# Shaping a minibinder against Cys-tRNA(Pro)/Cys-tRNA(Cys) deacylase

The target is a bacterial Cys-tRNA(Pro)/Cys-tRNA(Cys) deacylase.

Target sequence: MTPAINLLKKNKIKFELHKYKHDPACTDFGNEAVEKLGLDANQVFKTLLVELSPKELAVAVLPVSKMLSLKFIAEALGSKKAVMANKDEAQKVTGYLLGGISPLGQKKLLRTIIDESAKSFETIYISGGKRGLDIELNPNDLVKVLNSKYDKVTSK

Starting binder: MESFPEFIERLMEEAGDSRRGRAFLRRAAVVLALHEGADEYERDRLRLKVDARLEEILDEERAQ

Structure prediction before any mutation:
Amino acid sequence: MTPAINLLKKNKIKFELHKYKHDPACTDFGNEAVEKLGLDANQVFKTLLVELSPKELAVAVLPVSKMLSLKFIAEALGSKKAVMANKDEAQKVTGYLLGGISPLGQKKLLRTIIDESAKSFETIYISGGKRGLDIELNPNDLVKVLNSKYDKVTSK
Amino acid sequence: MESFPEFIERLMEEAGDSRRGRAFLRRAAVVLALHEGADEYERDRLRLKVDARLEEILDEERAQ
């Protein structure tokens, strides 16, 4: 039971859990989930942390198949500049380990943008809060529980 | 001993605004993309950092 799952249960949000055996030698976390669960890479979403100027951490949720646009996430959140947060800070602030960072149930409440491509799916897959665990849920429910919004945050 | 991500960050700090610096940053981006030792998160972070620095250099050159 992870903080992400607890949050969904508390808010009575419909979701489904998907488990796979994580290979400890694999560091390509998003692609491992795609391969082992037999999913569409555009439907599996990764969670990245960014630091906005002036100093604010925020979250981007986007397909594992795409690259984050630093310009788009900065514009979406009214900032002039964004960089990805380093991995140690991402783990400390969220309370999750890399490969298991969920946008749900993080230790600190951060502004969050969900890439607009999520809207084209009935459900999407995000980390369940540990390696080898994914949550399938409706992206509108994700946006609502996070008090977040959709925007374009991926580059081509 | 310096890790590969730390090595790349140091090289980006040493890169100048010159044509040589741009070529160096392009090479650094290729190395990061192919590096098997870095995890997915760190590869994305360092690639975006290199790309952003390169874009700054190119913008500065256009403004001159």

All structures and binding outcomes here are computed predictions, untested by experiment.

## Helix 3 and the loop before it

Round 1 makes two edits to the binder, p.Glu40His and p.Arg47Met. Glu40 hydrogen-bonds to the target backbone at Thr27 and Gly30 and lies against the like-charged Asp28, while Arg47 rests on target Met67. The pair is predicted to weaken binding. The variant has no reliable bound structure, so contacts cannot say which edit is responsible. The starting binder remains the working design.

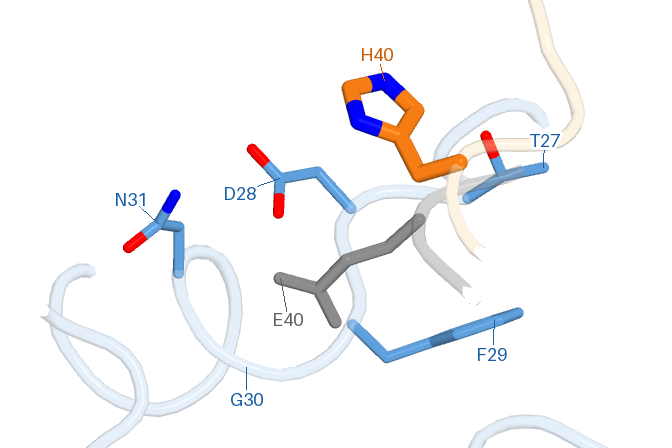
The p.Glu40His edit beside target Thr27 to Asn31, with the old side chain gray, the new one orange and target residues blue. Each close-up shows one of several predicted models, with close polar atoms joined by dashes; a bond that most other predictions lack is treated as absent in the text.

Round 2 combines p.Tyr41Trp and p.Leu48Gly. Binder Tyr41 sits in a pocket formed by target Leu48, Met84, Lys87, Ala90 and Leu98, and hydrogen-bonds to the backbone of Leu49 and Ala85. The binder's own Leu48 covers target Met67, Leu68, Leu70 and Met84. These edits are predicted to destabilize the complex and are dropped. No dependable pose emerges, though glycine may contribute by removing a nonpolar side chain and loosening the helix.

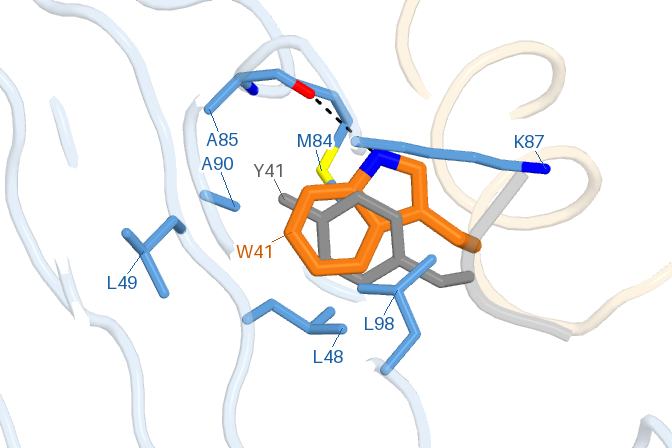
The p.Tyr41Trp edit among target Leu48, Met84, Lys87, Ala90 and Leu98.

In round 3, p.Glu40Met and p.Tyr41Ile replace the acid beside target Asp28 and the aromatic ring in the pocket. Binding is predicted to weaken sharply, and neither edit is kept. The binder's placement is uncertain, but isoleucine is shorter than tyrosine and lacks its hydroxyl, so it may leave the pocket underfilled.

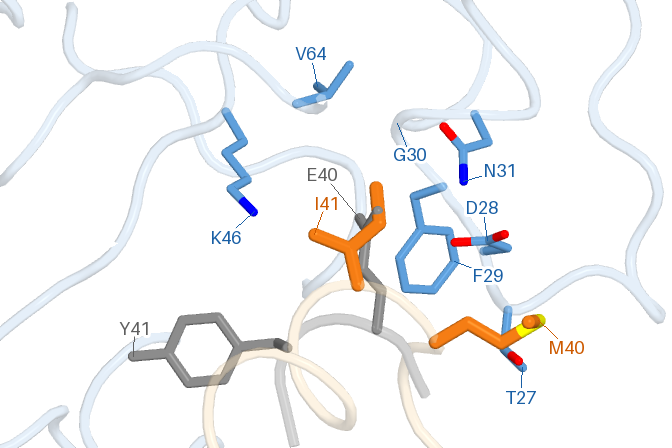
The p.Tyr41Ile and p.Glu40Met variant laid onto the working design's pose, near target Thr27 to Asn31, Lys46 and Val64.

Round 4 pairs p.Glu40Ser, again beside target Asp28, with p.Asp44Trp. Binder Asp44 forms a salt bridge with target Lys46 and touches Met67 and Met84. The combination is predicted to be harmful and is set aside. There is no trustworthy structure to inspect, but trading a small, charge-paired residue for a bulky ring is a plausible cost.

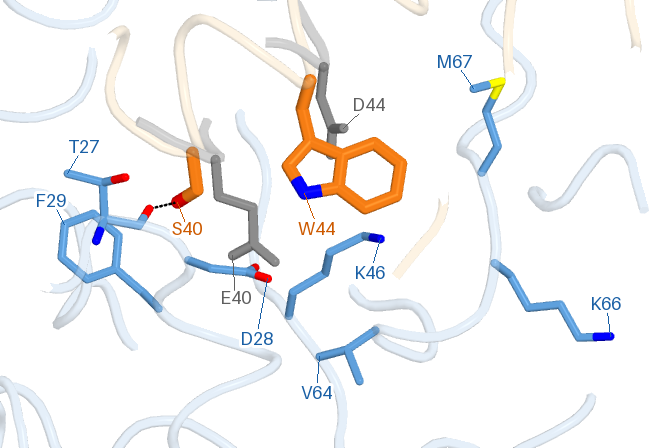
The p.Asp44Trp and p.Glu40Ser edits with target Thr27, Asp28, Lys46 and Met67.

Round 5 tries p.Glu40Gln alone, removing the negative charge next to target Asp28 while keeping a similar shape. The edit is predicted to be harmless but offers no gain, so the working design stands. Gln40 keeps only the backbone hydrogen bond to target Thr27, and binder Asp39 loses its salt bridge to target Lys87. Any relief from repulsion may be offset by the lost contacts.

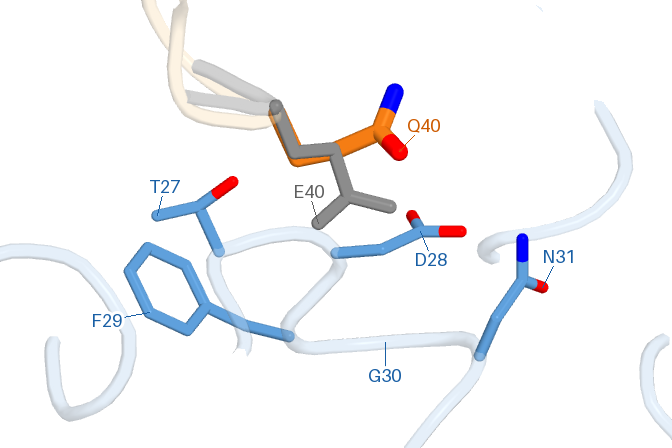
The p.Glu40Gln edit alongside target Thr27 to Asn31.

Round 6 brings p.Asp39Gln and p.Leu48Trp. Binder Asp39, in the loop before helix 3, touches target Thr27 and Phe29 and pairs with Lys87. Binder Leu48 lies on the nonpolar patch around target Leu70. Together the edits are predicted to destabilize the complex severely, and both are discarded. With no credible pose, a lost salt bridge and a crowded patch are only possible explanations.

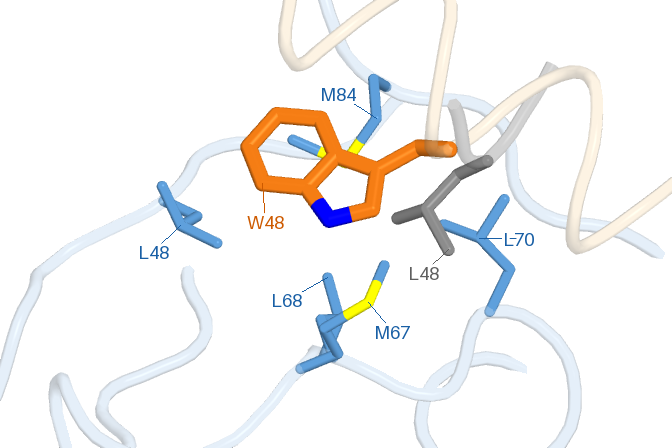
The binder's p.Leu48Trp edit facing target Leu48, Met67, Leu68, Leu70 and Met84.

Round 7 tests p.Glu42Asp and p.Glu55Gln. Binder Glu42 only grazes target Lys87, and Glu55 has no consistent partner. Binding is predicted to stay about the same, so the working design is unchanged. Asp42 gains a salt bridge to target Lys87, and binder Tyr41 and Arg45 pick up contacts, while Asp44 leaves target Met67. A salt bridge at the rim may add little because water competes for both charges.

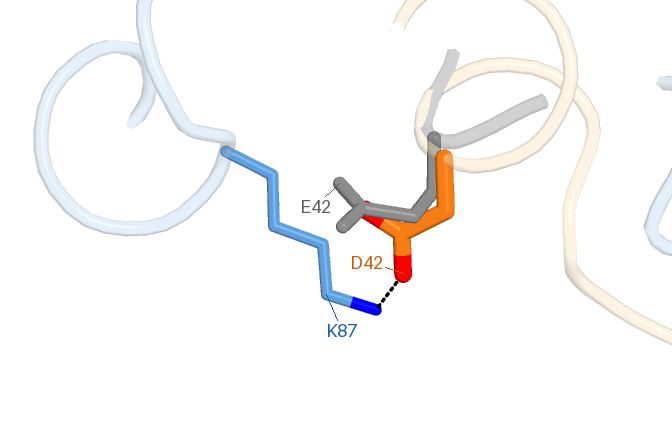
The p.Glu42Asp edit next to target Lys87.

Round 8 joins p.Glu40Ser and p.Tyr41Trp, replacing the glutamate against target Asp28 and the tyrosine in the pocket lined by Met84 and Leu98. This pair is predicted to strengthen binding greatly, and the variant becomes the working design.

Ser40 keeps the backbone pairing with target Thr27 and adds hydrogen bonds to the backbone of Thr27 and Phe29. Trp41 loses the hydrogen bond to target Leu49 but keeps the one to Ala85, and its packing extends to Leu49, Asn86 and Ile101. Binder Phe7 also meets target Met67, which Asp44 leaves.

Serine probably suits the target loop by offering a hydroxyl without a repelling charge, while tryptophan fills the pocket more completely. Neither edit is tested alone, so they share the credit. Both also appear in weaker variants, which casts suspicion on their partners there, p.Leu48Gly and p.Asp44Trp.

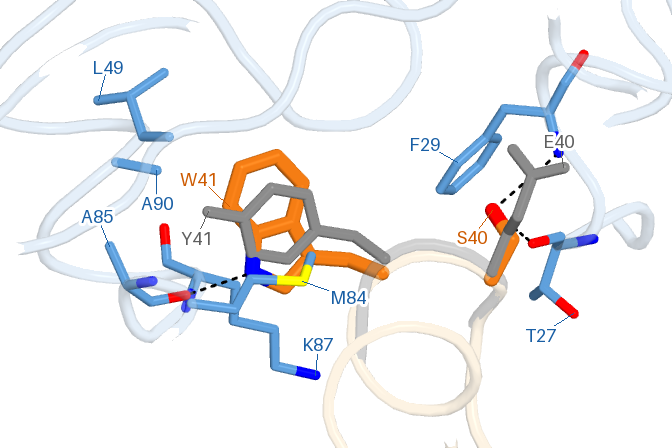
The p.Tyr41Trp and p.Glu40Ser edits with target Thr27, Phe29, Leu49, Met84, Ala85 and Lys87.

Round 9 introduces p.Ser40Asn and p.Arg45Asn. Binder Ser40 bonds to the target loop at Thr27 and Phe29, and Arg45 lies along target Met84 and Asn86. The change is predicted to be very harmful and is not kept. The bound arrangement is unresolved, but asparagine may fit the loop less neatly than serine, and it supports a helix less well than arginine.

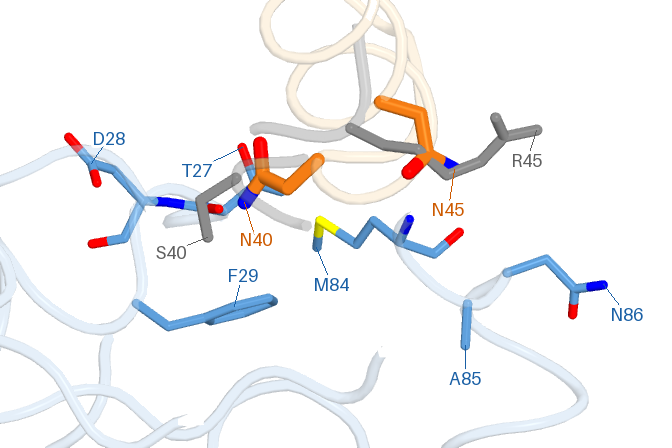
The p.Ser40Asn and p.Arg45Asn variant laid onto the working design's pose, with target Thr27 to Phe29 and Met84 to Asn86.

## The patch around target Met67, Leu70 and Met84

Round 10 makes the single edit p.Asp51Val, at a binder aspartate that just brushes target Met67. It is predicted to stabilize the complex and joins the working design. Val51 now sits against Met67, whose greasy side chain is likely a better neighbor for valine than for a charged carboxylate.

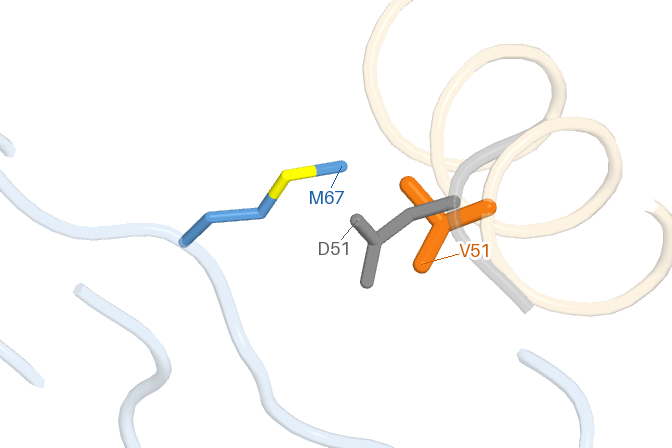
The p.Asp51Val edit beside target Met67.

In round 11, p.Leu48Ala and p.Lys49Ala shorten two binder side chains. Leu48 touches target Met67, Leu68, Leu70 and Met84, whereas Lys49 makes no lasting contact. The pair is predicted to be helpful, and both edits are carried forward.

Ala48 touches only target Leu70, which Ala49 skims. Elsewhere, binder Asp44 reaches target Leu48, binder Arg47 meets target Met67, and binder Arg10 hydrogen-bonds to the backbone of target Lys156. Salt bridges to target Asp28 and Lys71 disappear, as does a contact with Phe29. Smaller side chains may let the helix settle more favorably, though the two edits' effects cannot be separated.

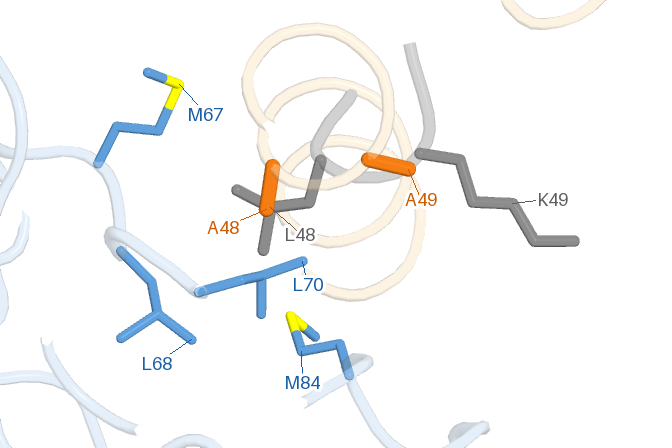
The p.Leu48Ala and p.Lys49Ala edits opposite target Met67, Leu68, Leu70 and Met84.

Round 12 moves to binder helix 1 with p.Phe7Gln, replacing a ring that leans on target Met67. The edit is predicted to weaken binding, so Phe7 stays. Gln7 still touches Met67, now joined by binder Leu11, but binder Asp39 and Ser40 lose some of their hold on the target loop from Thr27 to Phe29. Methionine probably favors an aromatic face over a polar amide.

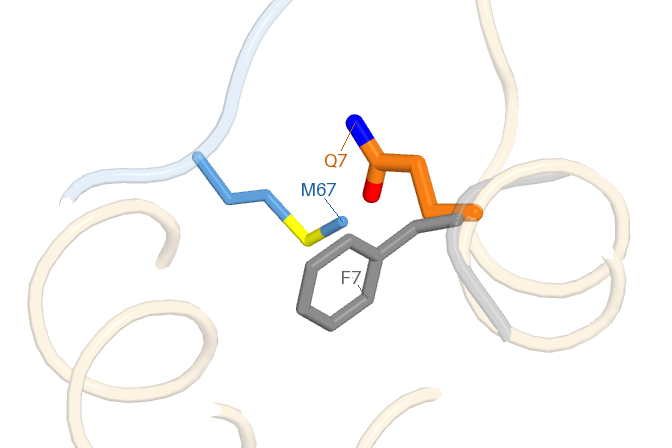
The p.Phe7Gln edit at target Met67, with the earlier binder laid onto the new pose.

Round 13 applies p.Arg45Ala to a binder arginine resting on target Met84. This is predicted to destabilize the complex, and the arginine is retained. Ala45 still touches Met84, but binder Asp44 loses that contact and binder Ala52 parts from target Leu70. The long arginine side chain may help seat this stretch of helix.

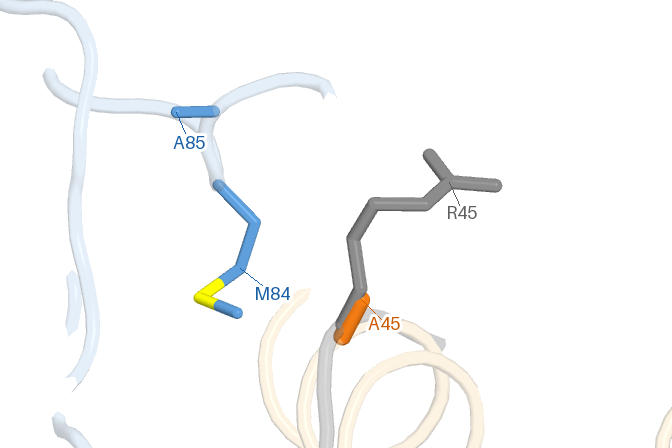
The p.Arg45Ala edit near target Met84 and Ala85.

## The rim and the middle of the interface

Round 14 combines p.Met1Asn and p.Arg10Leu. Binder Met1 touches target Asn31, and Arg10 hydrogen-bonds to the backbone of target Lys156. Predicted to be harmful, the pair is left behind. Asn1 hydrogen-bonds to target Asp28 and binder Asp59 pairs with target Lys71, but Leu10 finds no stable partner and Val51 loses target Met67. Leucine's side chain cannot replace the arginine's hydrogen bond, which may be part of the cost.

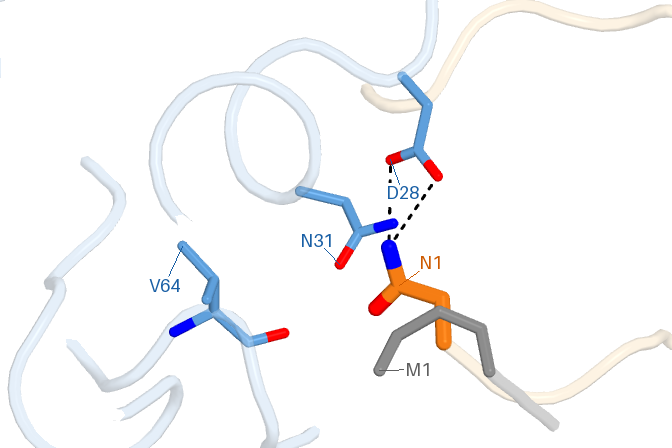
The p.Met1Asn edit with target Asp28, Asn31 and Val64.

Round 15 tests p.Ala48Ile, enlarging the binder alanine that touches target Leu70. Binding is predicted to weaken, and the working design keeps Ala48. Ile48 reaches target Leu68 as well as Leu70, but the contacts of binder Arg10 with target Lys156 and binder Asp44 with target Leu48 vanish. Both arrive with the alanines in round 11, which suggests that bulk here shifts the binder away from a better fit.

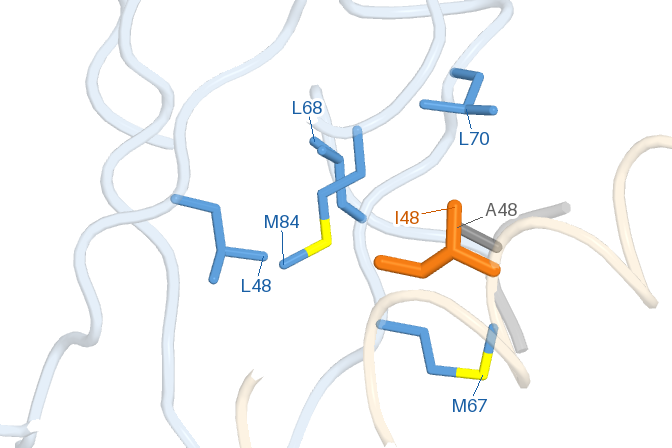
The binder's p.Ala48Ile edit among target Leu48, Met67, Leu68, Leu70 and Met84.

Round 16 makes p.Asp39Phe and p.Arg47Tyr. Binder Asp39 touches target Thr27 and pairs with Lys87, while Arg47 lies on target Met67. The edits are predicted to weaken binding substantially and are not adopted. Phe39 contacts target Thr27 and Phe29, and Tyr47 keeps Met67, but the salt bridge is gone and binder Val51 slips off Met67. Losing the charge pair may matter, as in round 6, although each variant carries a second edit.

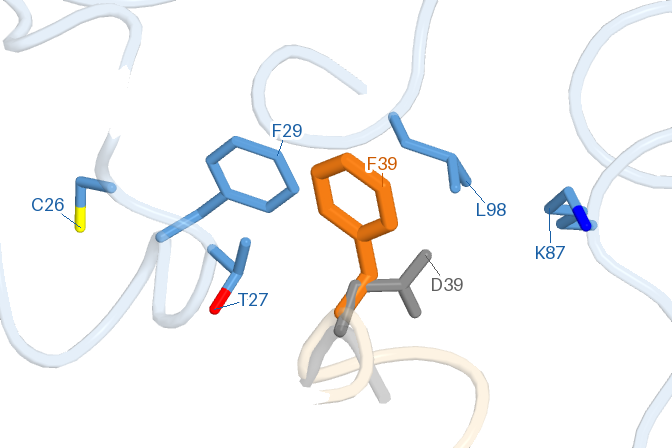
The p.Asp39Phe edit near target Cys26, Thr27, Phe29, Lys87 and Leu98.

## What this target wants from a binder

The best design overall comes from round 11 and carries p.Glu40Ser, p.Tyr41Trp, p.Leu48Ala, p.Lys49Ala and p.Asp51Val. It is predicted to bind far better than the starting binder, with a confidently modelled interface.

Final binder: MESFPEFIERLMEEAGDSRRGRAFLRRAAVVLALHEGADSWERDRLRAAVVARLEEILDEERAQ

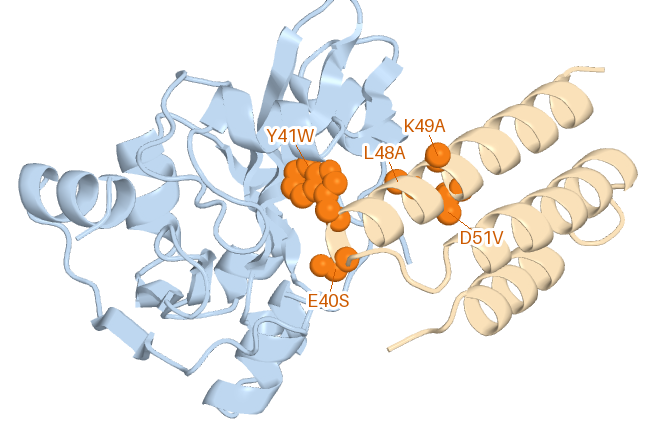
The whole final complex, with the target pale blue, the binder pale orange and side chains that differ from the start as orange spheres.

The predictions favor an anchor at the start of binder helix 3: a small hydrogen-bonding serine at 40 for the target's Thr27 loop, together with tryptophan at 41 for the largely nonpolar pocket. On either side, binder Asp39 and Asp44 supply negative charges for target Lys87 and Lys46.

Target Met67 is best served by nonpolar partners, such as binder Phe7 and Val51. Binder position 48 does best with a compact alanine, tested alongside alanine at 49, whereas position 45 favors a long arginine. Binder Arg10 may add a useful hydrogen bond at the rim.

Single edits argue against glutamine at binder position 7, alanine at 45, isoleucine at 48 and aspartate at 51. Paired edits warn, less conclusively, against removing the acids at 39 and 44, and against isoleucine at 41, asparagine at 40 and 45, and glycine or tryptophan at 48.